# Design review: a nanobody against a DUF493 domain protein

The nanobody covered a surface of the DUF493 domain-containing protein from Bdellovibrionota that ran from a largely hydrophobic patch of strands and an adjoining loop, past the C-terminal tail, to the helices.

Target sequence: MDNQQVQQFIDLLEQTYQWPDYYEFKFIIKIDDKFLVLDKLEGFLVTEIPSKQGNYIAVHARKLIKNTQEVVDVYQTMSTIKGIISL

Starting nanobody: QVQLQESGGGLVQAGGSLRLSCAASGNISSFDAMGWYRQAPGKERELVASITRAGLTNYADSVKGRFTISRDNAKNTVYLQMNSLKPEDTAVYYCAALDVSYDSDENTFDDLSYYWGQGTQVTVSS

Every structure and effect on binding described here was computed rather than measured. Residues are numbered sequentially along each chain, not by an antibody scheme.

At the start, CDR3 lay across the strands. Its F109 rested among target I28, I49, Y56, A58 and their neighbours, while D103 and D110 formed salt bridges with target K52. CDR2 reached target M1, Q5 and Y75, and binder D32 and T52 met the target's last residue, L87. Each design was made from the best so far, called the parent.

## 1. N58I and S104Y

N58I in CDR2 and S104Y in CDR3 together scored above the starting nanobody and were carried forward. Position 58 made no lasting target contact before or after, and Y104 only grazed target I49 and H60. Elsewhere, binder N107 gained a hydrogen bond to the backbone of target E48, while binder D111 and L112 settled against target Q53 and I28. CDR3 may have become better seated, though neither edit was tested alone.

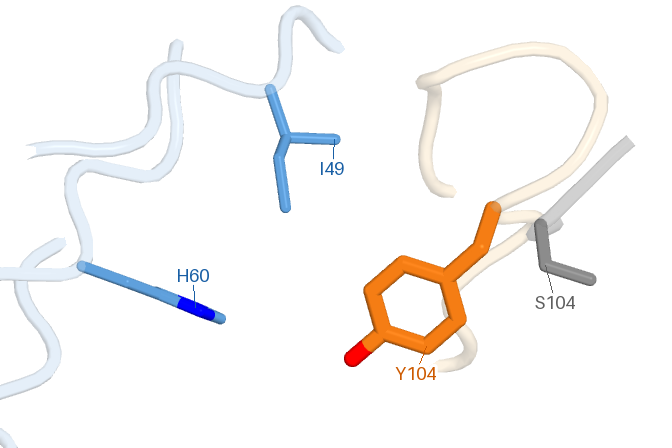
S104Y near target I49 and H60, with the old side chain gray, the new one orange and target residues blue. These views use one predicted model apiece and draw its polar contacts as dashes; a bond that most other predictions lack is treated as absent in the text.

## 2. T57Q and T108Y

T57Q in CDR2 and T108Y in CDR3 scored level with the parent and were not kept. Q57 made a hydrogen bond to target Q8, and Y108 leaned on target K52 as threonine had. Losing binder N107's hydrogen bond and D110's salt bridge may have offset the gain.

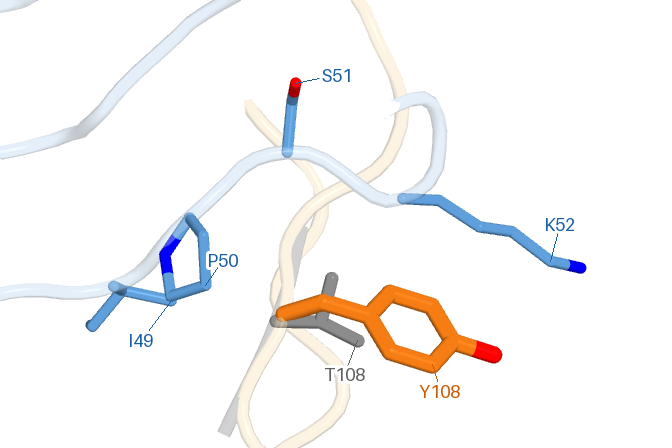
T108Y beside target I49, P50, S51 and K52.

## 3. T52V and Y102V

T52V in CDR2 with Y102V in CDR3 was expected to hurt binding. V52 preserved the contact with target L87. V102 still reached target I49 but lost tyrosine's packing and hydrogen bond with target H60, and binder F109 lost contacts too. Removing the ring was a plausible cause, although T52V may have contributed.

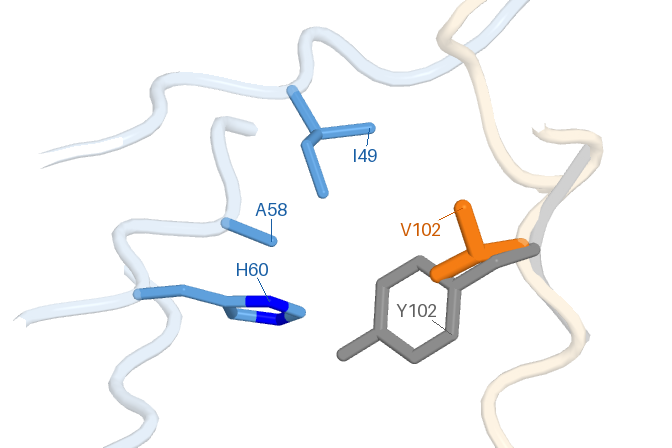
Y102V with target I49, A58 and H60.

## 4. A54I

A54I in CDR2 scored below the parent. Like alanine, the larger isoleucine only brushed target F9, L12, Y23, Y75 and L87. Other binder residues gained contacts, so the contacts did not explain the decline.

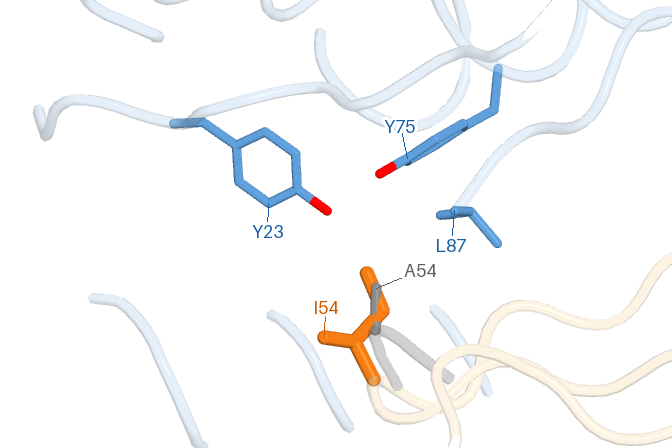
A54I near target Y23, Y75 and L87.

## 5. T52N, A54I and L56V

The CDR2 edits T52N, A54I and L56V were expected to help, and this design became the parent. N52 kept the contact with target L87 and added a hydrogen bond to the backbone of target S86. I54 now pressed against target F9, while V56 traded target M1 for F9 and retained Y75. Binder I58 reached target I84, and the framework backbone at I69 bonded to target Q5.

Since A54I alone had scored lower, its effect probably depended on its neighbours. The shorter valine may have let the loop settle against the helices.

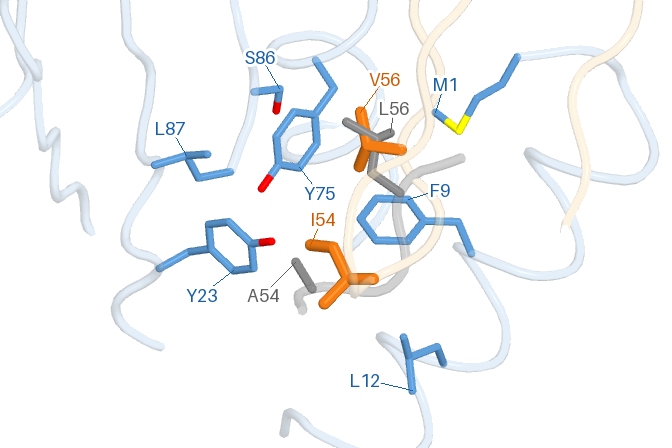
L56V and A54I among target residues including M1, F9 and Y75.

## 6. M34V

M34V in CDR1 left predicted binding about unchanged and was dropped. Neither side chain made steady contact with the target, consistent with a position outside the interface.

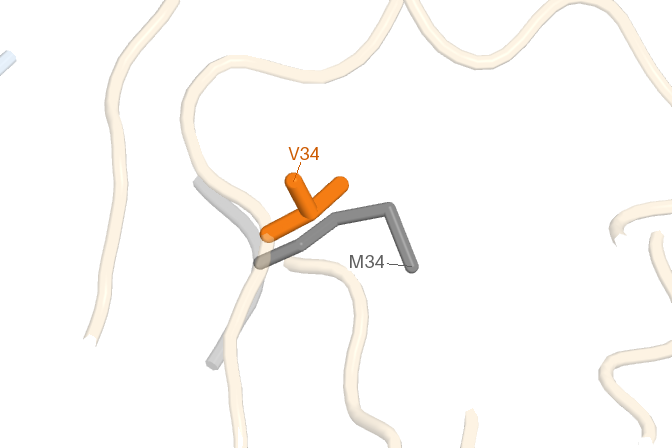
M34V, with no target residue close enough to be drawn.

## 7. I58Y, D111L and L112F

I58Y in CDR2, with D111L and L112F in CDR3, scored far below the parent. Y58 gained a hydrogen bond to the backbone of target G83. However, L111 lost aspartate's hydrogen bonds to target S51, Q53 and N55, and F112 lost leucine's hold on target I28 and Y56. Binder T108 also stopped bonding to the backbone of target P50 and K52. Stripping polar contacts from this loop probably mattered, but no edit could be singled out.

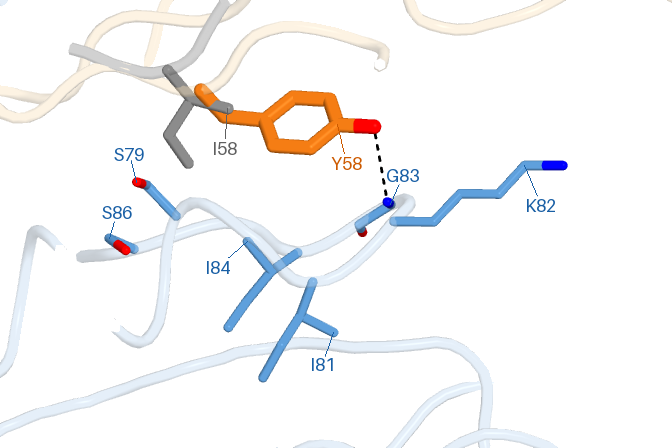
I58Y near target K82, G83 and I84.

## 8. F109D

F109D alone was expected to hurt binding greatly. The phenylalanine had nestled against target I28, I49, P50, S51, Y56, I57 and A58, with a backbone hydrogen bond to K52. Aspartate merely skimmed target K52, and binder Y102 and T108 lost contacts as well. A small charged group is costly to bury among nonpolar side chains, and the ring appeared to anchor CDR3.

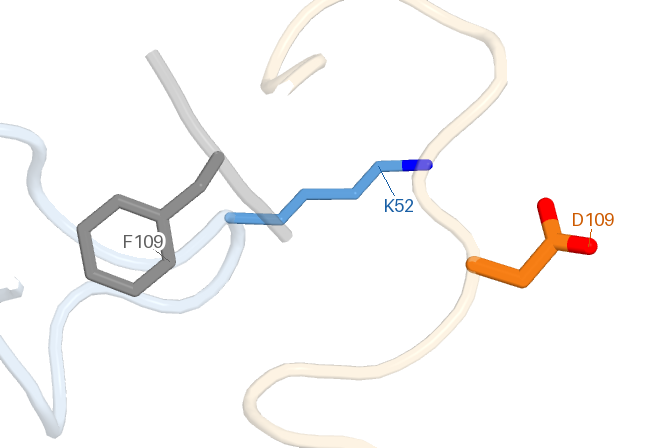
F109D near target K52, with the old binder laid onto the new pose.

## 9. V56Y, N107E and F109I

The design carrying V56Y, N107E and F109I scored below the parent. Binder Y56 added contacts with target M1 and Q76, while E107 stayed peripheral. I109 made backbone hydrogen bonds with target P50 and K52 but packed only against target S51 and A58. Isoleucine seemed to fill the site less fully than phenylalanine, though the other edits may have shared the cost.

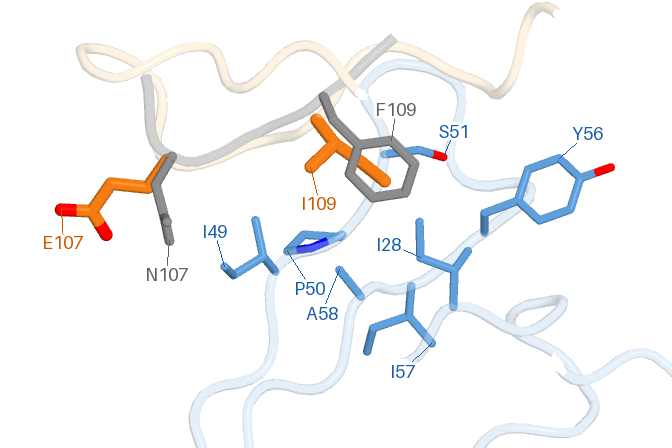
F109I and N107E with target residues including I49, P50, S51 and A58.

## 10. L98I, D111S and L112Y

L98I, D111S and L112Y in CDR3 scored about the same as the parent, which stayed in place. I98 maintained contact with target I85. S111 hydrogen-bonded only to target Q53, and Y112 let go of target I28 and Y56. New contacts from binder L47, N52 and I58 to target G83, S86 and S79 may have compensated.

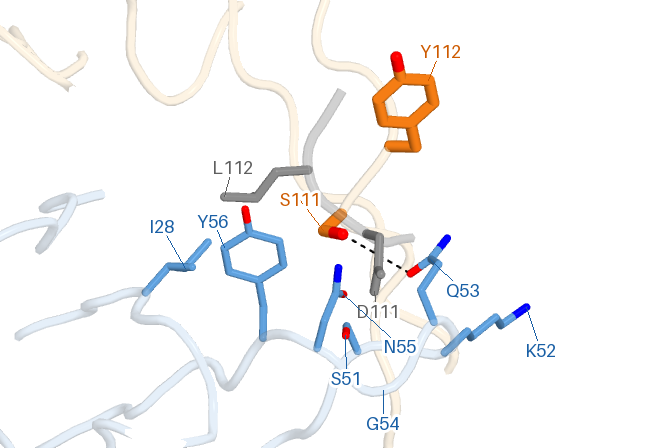
D111S and L112Y beside target I28 and the stretch from S51 to Y56.

## 11. D103V, N107P and L112I

Together, D103V, N107P and L112I in CDR3 were expected to hurt. V103 gave up a faint contact with target K52, P107 remained marginal, and I112 kept leucine's contacts with target I28 and Y56. Binder T108 lost its hydrogen bonds to the target backbone. Proline may have constrained the loop, or the negative charge near the lysine may have mattered.

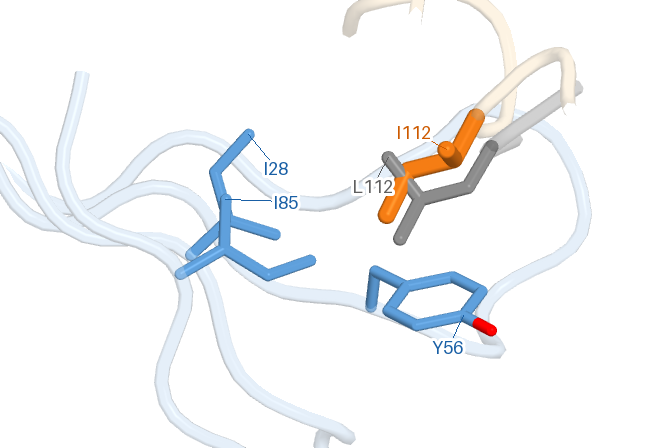
L112I with target I28, Y56 and I85.

## 12. Y102W

Y102W in CDR3 scored above the parent and was carried forward. Tyrosine had touched target I49, A58 and H60 and hydrogen-bonded to H60, whereas tryptophan retained only A58. Binder D32 and D103 gained packing against target L87 and K52. The larger ring may have favored a slightly different seating, but its own contacts did not explain the improvement.

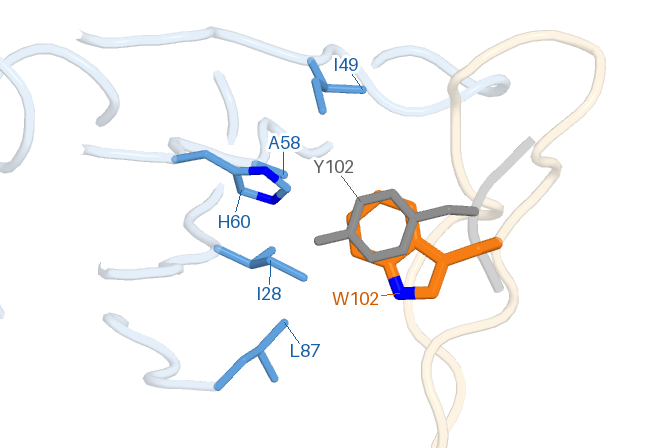
Y102W among target I28, I49, A58, H60 and L87.

## 13. L112M

L112M in CDR3 scored below the new parent. Methionine kept the contacts with target I28 and Y56 and added I85, so lost packing was not an evident cause. Holding its more flexible side chain still may have cost more than the extra reach returned.

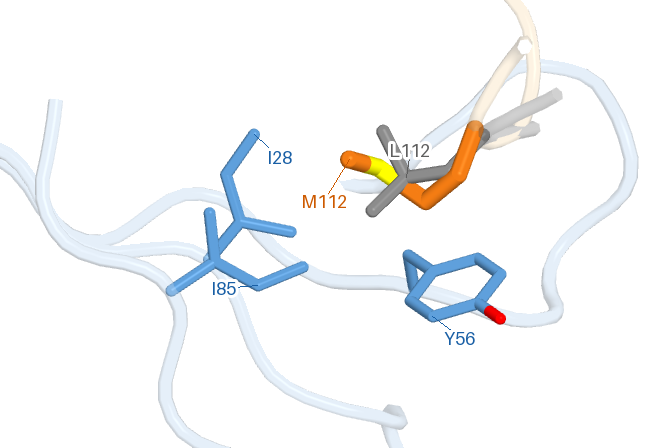
L112M beside target I28, Y56 and I85.

## 14. F109N and D111Q

F109N with D111Q was expected to hurt binding severely. N109 held none of phenylalanine's contacts, and Q111 lay against target K52 instead of bonding to target S51, Q53 and N55. The nanobody shifted on the target. As with F109D, a polar side chain seemed unable to hold the hydrophobic patch, although D111Q may have added to the loss.

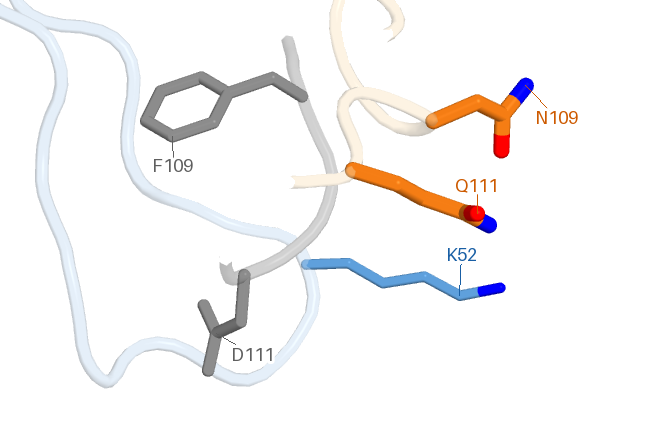
F109N and D111Q near target K52, with the old binder laid onto the new pose.

## 15. V56Y and W102Y

V56Y combined with the reversion W102Y scored below the parent. Binder Y56 again added target M1 and Q76 to its contacts, and Y102 recovered its hydrogen bond to target H60. Binder T57 and L98 lost target M1 and I85. Undoing design 12 could account for the decline, leaving the effect of V56Y uncertain.

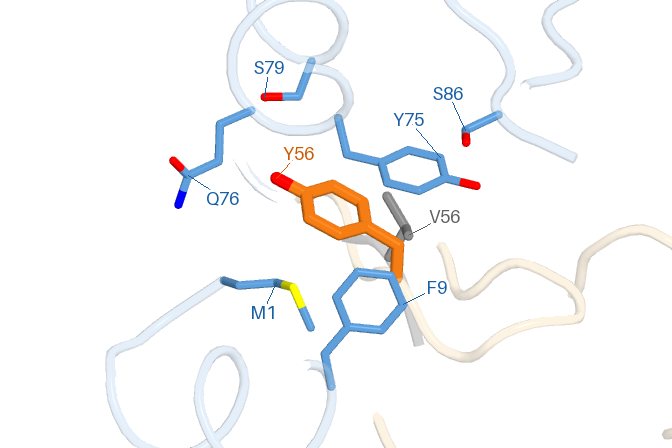
V56Y with target residues including M1, F9, Y75 and Q76.

## 16. I58Y

On its own, I58Y in CDR2 was expected to hurt. Isoleucine had rested against target I84, while tyrosine only glanced off target S79 and I81 through I84. The longer ring apparently fitted this spot less snugly.

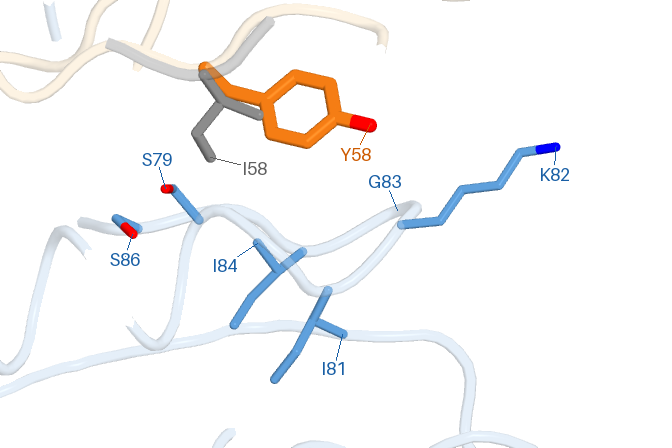
I58Y beside target S79, I81 through I84, and S86.

## What the target wants from a binder

Design 12 was the best overall and scored far above the start, with a confidently predicted interface. It carried T52N, A54I, L56V, N58I, Y102W and S104Y.

Final nanobody: QVQLQESGGGLVQAGGSLRLSCAASGNISSFDAMGWYRQAPGKERELVASINRIGVTIYADSVKGRFTISRDNAKNTVYLQMNSLKPEDTAVYYCAALDVSWDYDENTFDDLSYYWGQGTQVTVSS

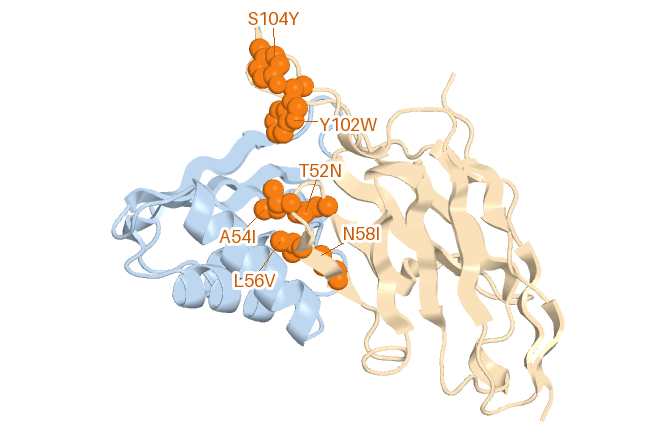
The final complex, with the target pale blue, the binder pale orange and side chains changed from the start as orange spheres.

Most clearly, the predictions favored phenylalanine at binder position 109, set among target I28, I49, Y56 and A58. Nearby they preferred tryptophan to tyrosine at 102, and leucine to methionine at 112. Polar T108 and D111 hydrogen-bonded to the loop around target K52, whose charge was paired with binder D103, although serine at 111 was tolerated in one combination.

In CDR2, the predictions favored N52, I54 and V56 as a set, placing an amide against the backbone of target S86 and branched hydrophobic side chains against target F9 and Y75. Isoleucine at binder 58 suited target I84.

They argued against polar replacements for F109, tyrosine at 58, and A54I without its accompanying edits. Added contacts alone were an unreliable guide to better predicted binding.